# Mutations in a minibinder against a Pseudomonas thioesterase domain-containing protein

The target was a thioesterase domain-containing protein from Pseudomonas.

Target sequence: MIANEPTSDSPLLPIPAGFEPLRRPDGQYGFVQHCQGIYLHSERRVVAARVLPVHLNALNIAHGGFLATLADTAFGALLRLAGDFPQAPVTIEMSVDYIHPARPDAWIEAHLEVHKLGRNLCRASLGLMDGTQLIVRAKGTFMANPPSLRDTPRRETCAV

Starting binder sequence: MKEFKSEEDFFDFLPKIMILVHTYLELKERFSPEETKNKLRPLARALGMSDEDFEDFVDDLMN

A model of the two together, with the target as the first chain:
């Protein structure tokens, strides 16, 4: 590396092999990327996150809103892959049950179970896991196969 | 899978589906599957859903 650029978002612990930062299908920077620390293992079909200091609430555990964001993101990304959809399904309703706090620096994996890949709707559940510890149980209903909401997808360029 | 011709058509349709899904979730706690479907059908028609689309919607939700 010619220039030493510090990154404020570097994790304190290594990211497990095969995980890459989660990207939008159109390559653009958005809400999920701004949350930081969310990854995809495309072969295993797992979405995961490293709990970073920015994710912590005042009690020094992962914010319930961040865990809900991780669950919603995992539904979208993994249902898209399971159904081979051009875009992530739109969330109609989602319930989140908080089972156990998530500690600082935890590696949380989302594991999806598909109940229905329907003509109009998908139904699914998932667990957010810290190792063998269940952190969150979530389920939801999603509207599959929304139209493209953007112009022709752009590729990332070196200027970005 | 239902195809939308524009972003505007999709966003016009989406709230109607939200109404149907949330109504289903409420009715299923109180009524049998058959009664739930019979109560949903007039709502779907009022929202402009064809009978064919309604059957596909119910299949996705209930089966």
């Amino acid at each position: 590396m010619i220039a030493n650029e510090p990154t404020s978002d570097s994790p304190l612990l290594p990211i497990p092999a095969g995980f890459e930062p989660l990207r939008r299908p159109d390559g653009q920077y958005g809400f999920v990327q701004h949350c930081q620390g969310i990854y995809l293992h495309s072969e295993r079909r797992v979405v995961a996150a490293r709990v970073l200091p920015v994710h912590l609430n005042a009690l020094n555990i992962a914010h319930g809103g961040f865990l809900a964001t991780l669950a919603d993101t995992a539904f979208g990304a993994l249902l898209r892959l399971a159904g081979d959809f051009p875009q992530a399904p739109v969330t109609i309703e989602m319930s989140v049950d908080y089972i156990h706090p998530a500690r600082p620096d935890a590696w949380i994996e989302a594991h999806l179970e598909v109940h229905k890949l329907g003509r109009n709707l998908c139904r699914a559940s998932l667990g957010l896991m810290d190792g063998t510890q269940l952190i969150v149980r979530a389920k939801g209903t999603f509207m599959a196969n929304p139209p493209s909401l953007r112009d022709t997808p752009r590729r990332e360029t070196c200027a970005v | 899978m239902k195809e939308f011709k524009s972003e505007e058509d999709f966003f016009d349709f989406l709230p109607k589906i939200m109404i149907l899904v949330h109504t289903y979730l409420e009715l299923k706690e109180r009524f049998s599957p058959e009664e739930t479907k019979n109560k949903l059908r007039p709502l779907a028609r009022a929202l402009g859903m064809s009978d064919e689309d309604f059957e596909d919607f119910v299949d996705d939700l209930m089966n």

All structures, and all judgments of whether a mutation helped, hurt or left binding unchanged, were computed rather than measured.

1. The first design carried p.Val21Ile/p.Leu61Glu. In the starting binder, Val21 of helix 1 lay against target Ile92 and Thr141, and Leu61 of helix 3 against target Leu121. The design ranked far lower, so the starting binder remained the incumbent. No reliable bound arrangement emerged. Isoleucine may have crowded a tight site, or glutamate may have put a charge against a hydrophobic surface; the two effects could not be separated.

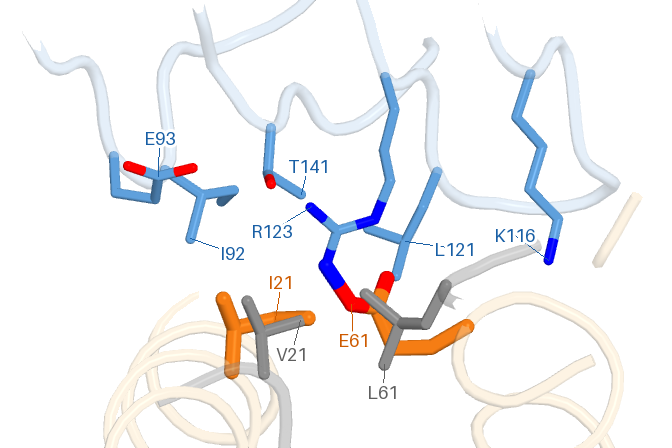
The p.Val21Ile/p.Leu61Glu sites, with old side chains in gray, new ones in orange and target residues, including Ile92, Leu121 and Thr141, in blue. Each close-up shows one of several predicted models, with close polar atoms joined by dashes; the text counts only contacts that most of the models share.

2. The mutation p.Asp60Met replaced a helix 3 aspartate that touched target Gly118 and Leu121 and hydrogen-bonded to the backbone of target Arg119, Asn120 and Leu121. Its own backbone bonded to target Arg123. Computed binding went down. Methionine rested against target Lys116, Gly118 and Leu121 without those bonds, and the salt bridges from binder Asp56 and Asp59 disappeared. Hydrogen bonds gained elsewhere apparently could not replace a carboxylate, which is well suited to gathering the backbone NH groups of a loop.

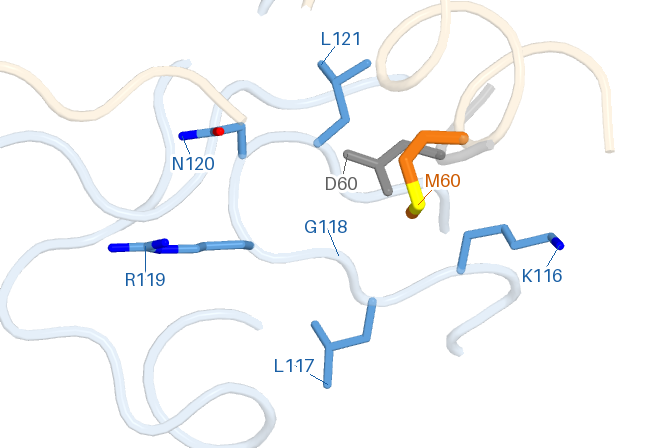
The p.Asp60Met site beside target Lys116, Gly118, Arg119, Asn120 and Leu121.

3. In p.Phe10Val/p.Asp60Lys, the same aspartate changed along with Phe10 of helix 1, whose ring contacted target Val90, Met143, Pro146 and Pro147. This design came out far behind the incumbent in the prediction and could not be placed on the target with confidence. Valine offers much less hydrophobic surface, and lysine cannot accept hydrogen bonds as aspartate does, so two attachment points were probably weakened together.

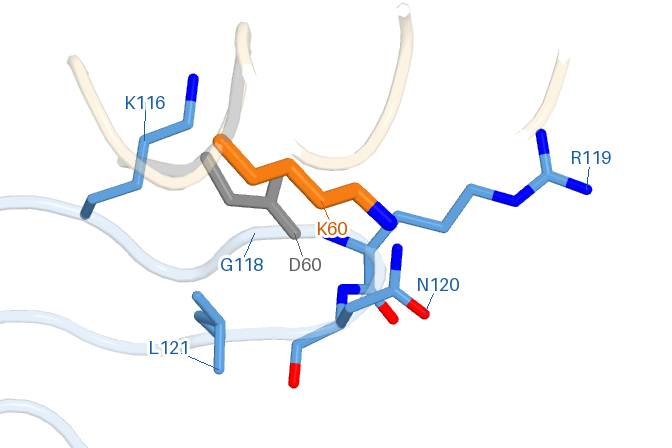
The p.Asp60Lys site with target Lys116, Gly118, Arg119, Asn120 and Leu121.

4. The next design was p.Met1Arg/p.Phe11Tyr. Met1, in the binder's N-terminal loop, touched target Phe85, Arg119, Asn120, Ala144 and Asn145, while Phe11 of helix 1 had no consistent target contact. The pair ranked higher and became the incumbent. Arg1 lay against target Phe85 and Arg119 and hydrogen-bonded to the latter's backbone; Tyr11 stayed out of contact. The backbone of binder Lys2 also bonded to target Asn120, although the binder's Asp59 salt bridge was lost. The new polar contacts may have helped, but neither mutation was tested alone.

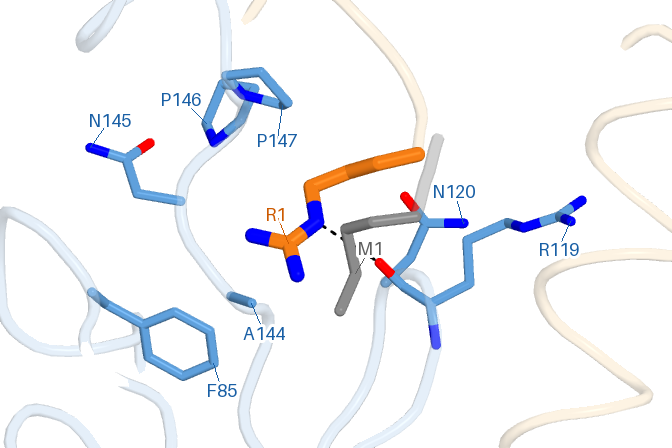
The p.Met1Arg site among target Phe85, Arg119, Asn120, Ala144 and Asn145.

5. With p.Phe4Asn/p.Asp60Tyr, the binder changed at Phe4, a loop residue resting on target Met143, and at the aspartate bonded to the target's Arg119 to Leu121 backbone. Computed binding fell sharply, and no dependable complex was obtained. Losing the aspartate's hydrogen bonds would fit design 2, although removing the ring at position 4 may also have contributed.

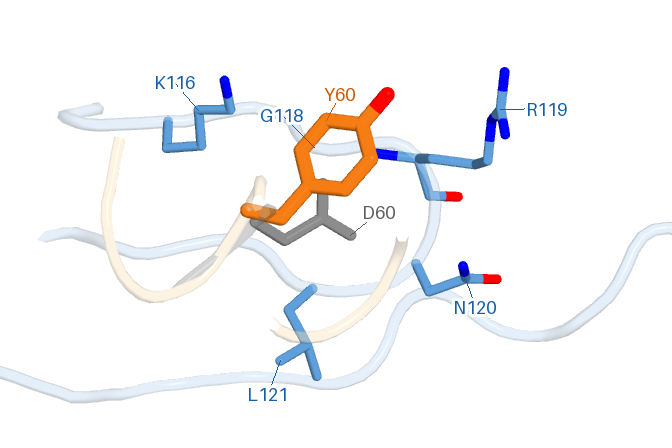
The p.Asp60Tyr site next to target Lys116, Gly118, Arg119, Asn120 and Leu121.

6. The single mutation p.Phe4Val exchanged the loop ring that touched target Met143 for a small branched side chain. It was predicted to be damaging. Val4 made no lasting contact, the binder shifted on the target, and the hydrogen bonds from binder Arg1 and Lys2 were lost. A large side chain here probably helped position the N-terminal loop, and new contacts from the helices did not seem to compensate.

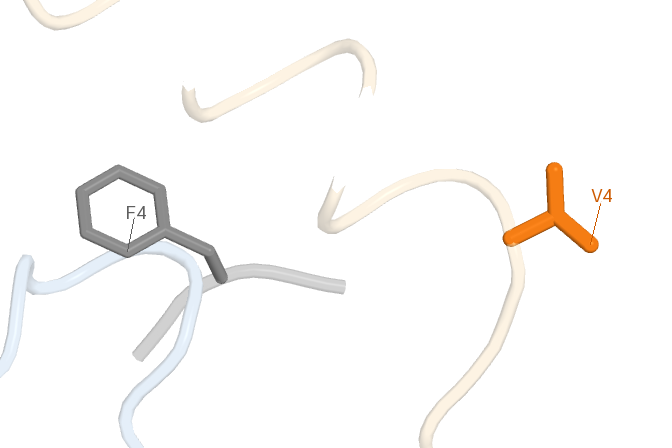
A close view of p.Phe4Val on the binder.

7. The mutation p.Phe57Thr altered a helix 3 residue that lay against target Asn120, Leu121 and Met143. The design came out ahead in the prediction and became the incumbent. Thr57 kept the contact with target Leu121 and hydrogen-bonded to Asn120. Binder Ile17 now reached target Leu121, binder Phe4 reached target Pro147, and binder Arg1 moved its hydrogen bond to the backbone of target Gly83. A small hydroxyl-bearing side chain plausibly suited the polar asparagine better than a ring, while leaving room for neighbours to settle.

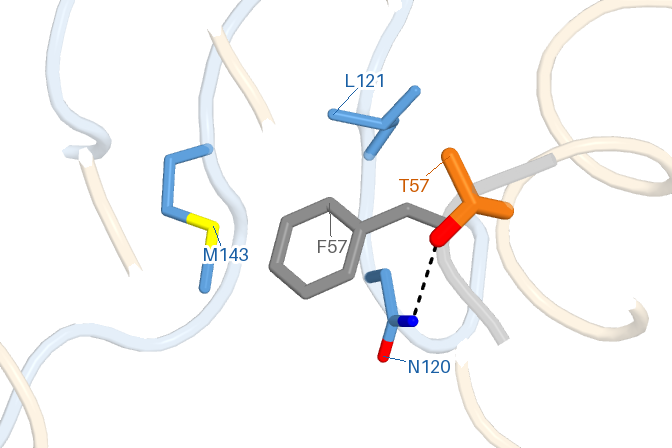
The p.Phe57Thr site with target Asn120, Leu121 and Met143.

8. The design p.Arg1Gly/p.Glu8Ala removed two charged side chains. Arg1 had bonded to the backbone of target Gly83 and touched target Phe85 and Asn145, whereas Glu8 of helix 1 had no regular partner on the target. Computed binding was essentially unchanged, and the incumbent stayed. Gly1 only grazed target Arg119 and Asn145, Ala8 made no contact, and binder Phe10 picked up target Leu149. The arginine's contacts therefore appeared dispensable in this background.

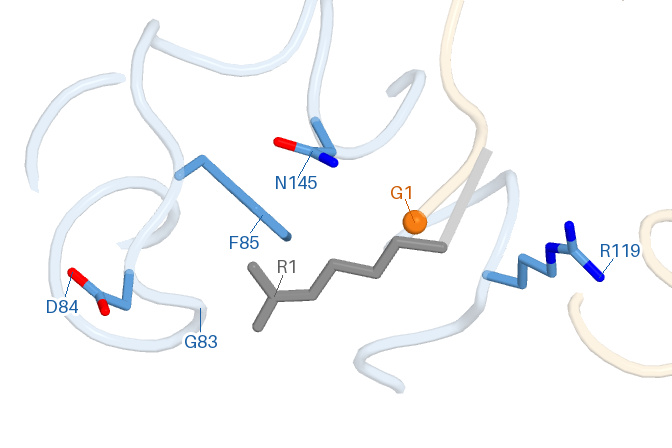
The p.Arg1Gly site near target Gly83, Phe85, Arg119 and Asn145.

9. In p.Val21Leu, one carbon was added to the helix 1 residue seated among target Ile92, Leu121 and Thr141. The design ranked far lower. Leu21 still touched target Ile92 and Thr141 but no longer Leu121, while binder Ile17 lost target Leu121 and binder His22 lost target Glu93. The site probably had room for valine and little more, so that a larger residue disturbed its neighbours. That reading also fit the isoleucine of design 1.

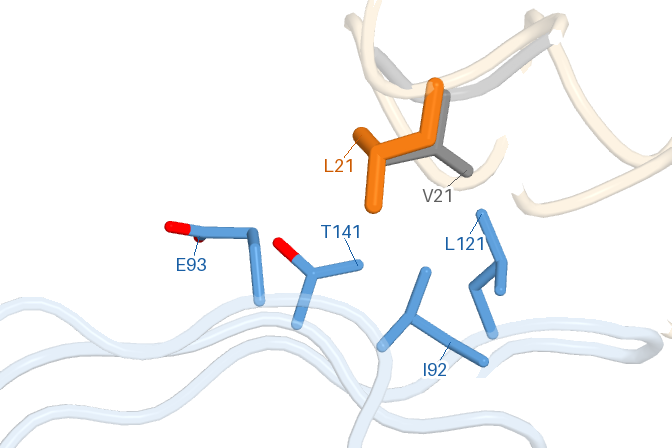
The p.Val21Leu site facing target Ile92, Glu93, Leu121 and Thr141.

10. The mutation p.Phe10Ile put an aliphatic side chain in place of the helix 1 ring that spanned target Met143, Pro146 and Pro147. Computed binding dropped. Ile10 reached only the methionine, the binder changed position, and its Arg1 contacts were lost. Aromatic rings stack well against prolines, which may explain why hydrophobic character alone was insufficient.

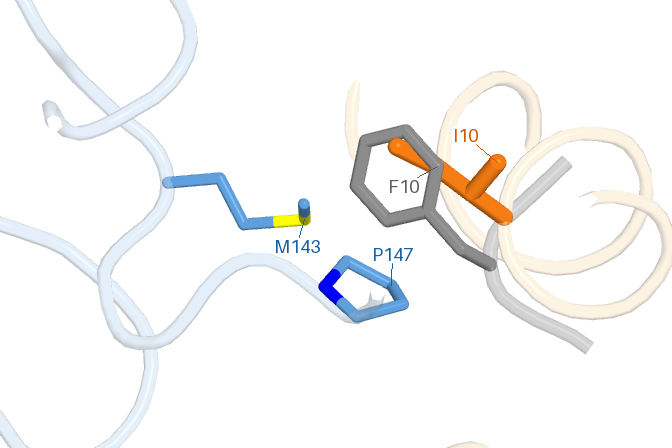
The p.Phe10Ile site with target Met143 and Pro147.

11. The design p.Asp53Leu changed a helix 3 residue whose backbone hydrogen-bonded to target Asn120. It came out behind the incumbent in the prediction. Leu53 merely brushed that asparagine, and binder Arg1 lost target Gly83 and Phe85, though the backbone of binder Leu61 gained a bond to target Arg123. Because the bond lost at position 53 came from the main chain, the effect was probably indirect, perhaps a small change in how helix 3 sat.

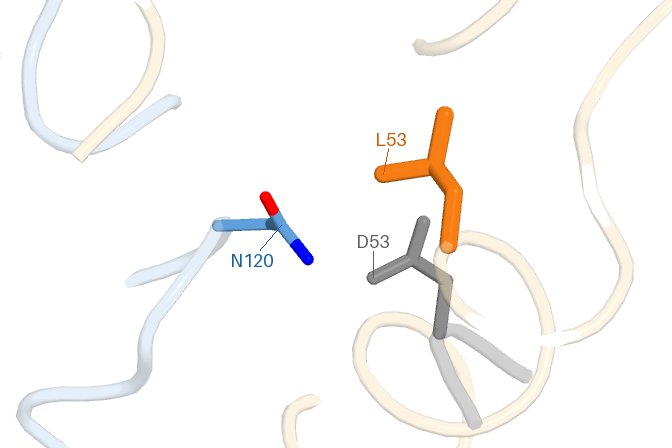
The p.Asp53Leu site beside target Asn120.

12. At the binder's C-terminus, p.Asn63Ile replaced a residue in marginal contact with target Lys116 and Arg123. The design ranked lower. Ile63 had no persistent contact, and target Arg123 traded its hydrogen bond with the backbone of binder Asp60 for one with binder Leu61. A hydrophobic residue may have suited these charged surroundings poorly, but the contacts gave no clear explanation.

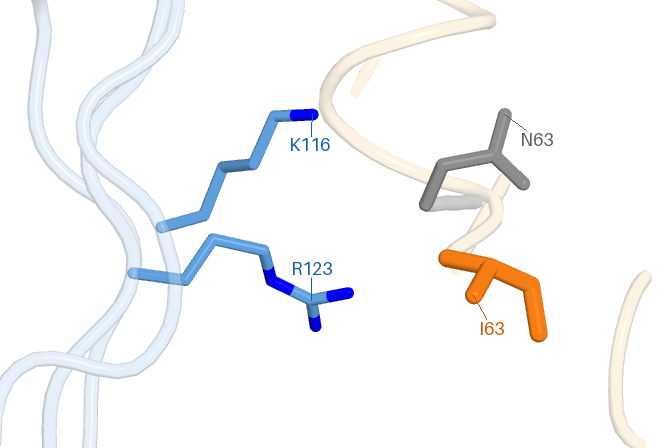
The p.Asn63Ile site near target Lys116 and Arg123.

13. The mutation p.Phe10Val, now on its own, shortened the helix 1 side chain that covered target Met143, Pro146 and Pro147. It was predicted to be damaging. Val10 scarcely reached target Met143 and Pro146, and the binder moved, again losing its Arg1 contacts. Binder Phe4 gained target Pro146 without making up the difference. Together with design 10, this suggested that the patch needed the reach and flat face of a ring.

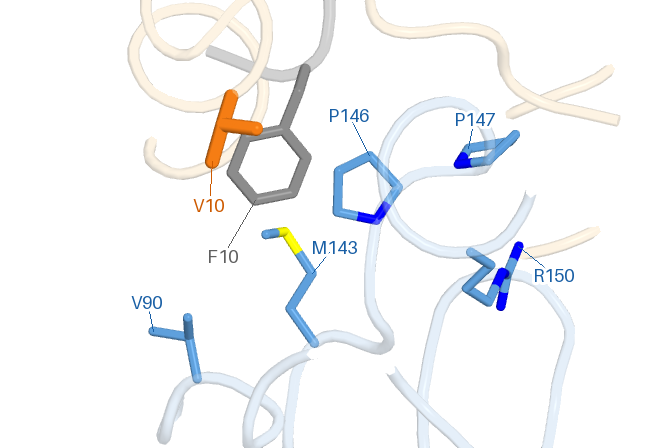
The p.Phe10Val site among target Val90, Met143, Pro146 and Pro147.

14. With p.Glu7Tyr, an aromatic residue replaced a helix 1 glutamate that had no stable target contact. The change was predicted to be tolerated, with no advantage, and was not kept. Tyr7 lay against target Pro153, while binder Phe4 lost target Pro147. The gain and loss may have cancelled, or a contact this peripheral may have mattered little.

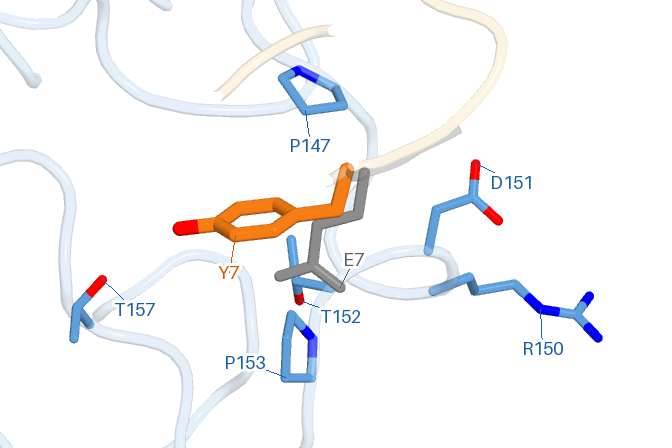
The p.Glu7Tyr site with target Pro147, Arg150 and Pro153.

15. The design p.Asn63His changed the terminal asparagine that lightly touched target Lys116 and Arg123. It ranked about level with the incumbent, which stayed in place. His63 made the same faint contacts. Set beside design 12, this suggested that the position accommodated a polar side chain more readily than a hydrophobic one.

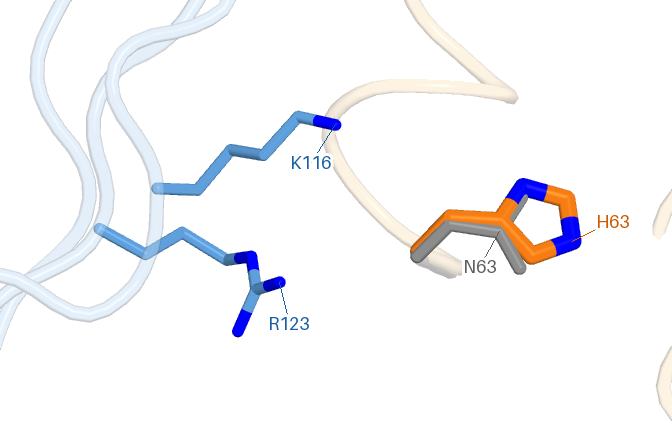
The p.Asn63His site beside target Lys116 and Arg123.

16. In p.Leu61Tyr, a ring replaced the helix 3 leucine that rested on target Leu121. Computed binding went down steeply. Yet Tyr61 touched target Leu121, Arg123 and Thr141, and its backbone hydrogen-bonded to that arginine, so the contacts alone did not explain the result. The bulkier side chain may have strained the packing or buried its hydroxyl unfavorably. A preference for a compact nonpolar residue would also fit the glutamate of design 1.

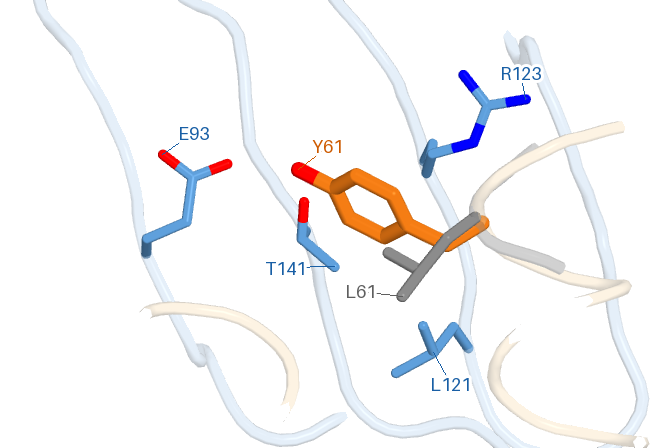
The p.Leu61Tyr site with target Glu93, Leu121, Arg123 and Thr141.

17. The mutation p.Phe4Tyr added a hydroxyl to the loop ring that contacted target Met143 and Pro147. It was predicted to be advantageous and was carried forward. Tyr4 retained only the methionine contact and formed no hydrogen bond to the target, while binder Phe10 gained target Val90. Unlike valine or asparagine, tyrosine preserved the ring, and it may have helped indirectly by adjusting how binder Phe10 sat.

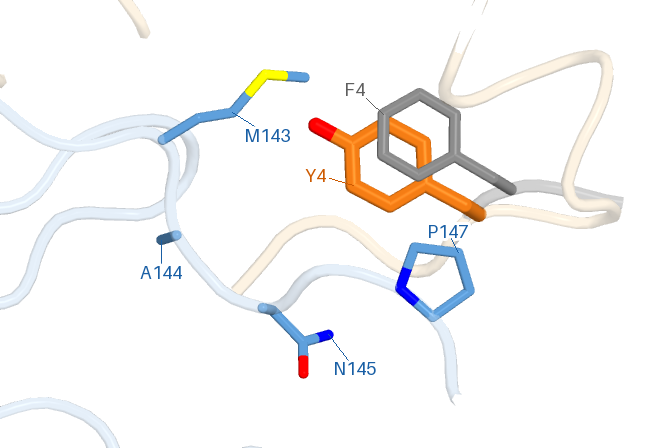
The p.Phe4Tyr site near target Met143, Ala144, Asn145 and Pro147.

18. The design p.Met49Ile altered a binder loop residue with no sustained target contact. It ranked higher and became the incumbent. Ile49 likewise stayed off the target, while binder Tyr4 lost target Met143 and binder Ile17 lost target Leu121. These contacts did not account for the gain; an effect on the binder's own packing or loop shape was one possibility.

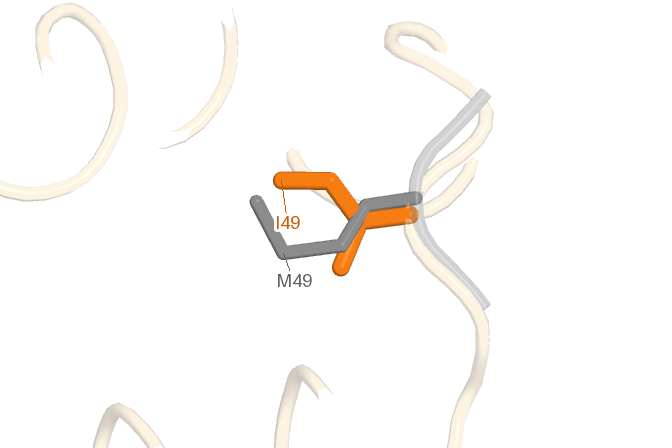
A close view of p.Met49Ile on the binder.

The best design overall was design 18, which carried p.Met1Arg/p.Phe4Tyr/p.Phe11Tyr/p.Met49Ile/p.Phe57Thr. It ranked far higher than the starting binder, and its interface was predicted with confidence.

Final binder sequence: RKEYKSEEDFYDFLPKIMILVHTYLELKERFSPEETKNKLRPLARALGISDEDFEDTVDDLMN

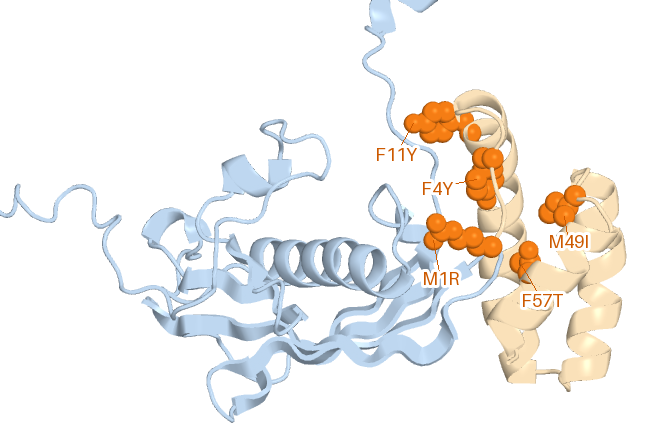
The whole final complex, with the target in pale blue, the binder in pale orange and side chains that differ from the start as orange spheres.

The predictions favored a closely fitted hydrophobic face on binder helix 1. Position 10 did best with an aromatic ring over target Val90, Met143, Pro146 and Pro147, and position 21 with a small valine among target Ile92, Leu121 and Thr141. Binder Phe13, Leu14, Ile17 and Met18 completed this face but were never varied.

On helix 3, they favored polar groups matched to the target's Gly118 to Leu121 stretch: binder Asp60 bonding to its backbone and a small Thr57 bonding to target Asn120, with Asp53 and a compact, nonpolar Leu61 retained on the binder. Binder Asp56 and Asp59 formed salt bridges with target Arg119 and Lys116, though their worth was untested. Elsewhere on the binder, the predictions preferred a ring at position 4, especially tyrosine, isoleucine at 49 and a polar residue at 63, while positions 1, 7 and 8 tolerated change.

The predictions disfavored enlarging binder Val21 or Leu61, trading the rings at 4 or 10 for smaller aliphatic side chains, and replacing Asp53, Asp60 or Asn63 with hydrophobic ones. Extra contacts did not by themselves raise computed binding.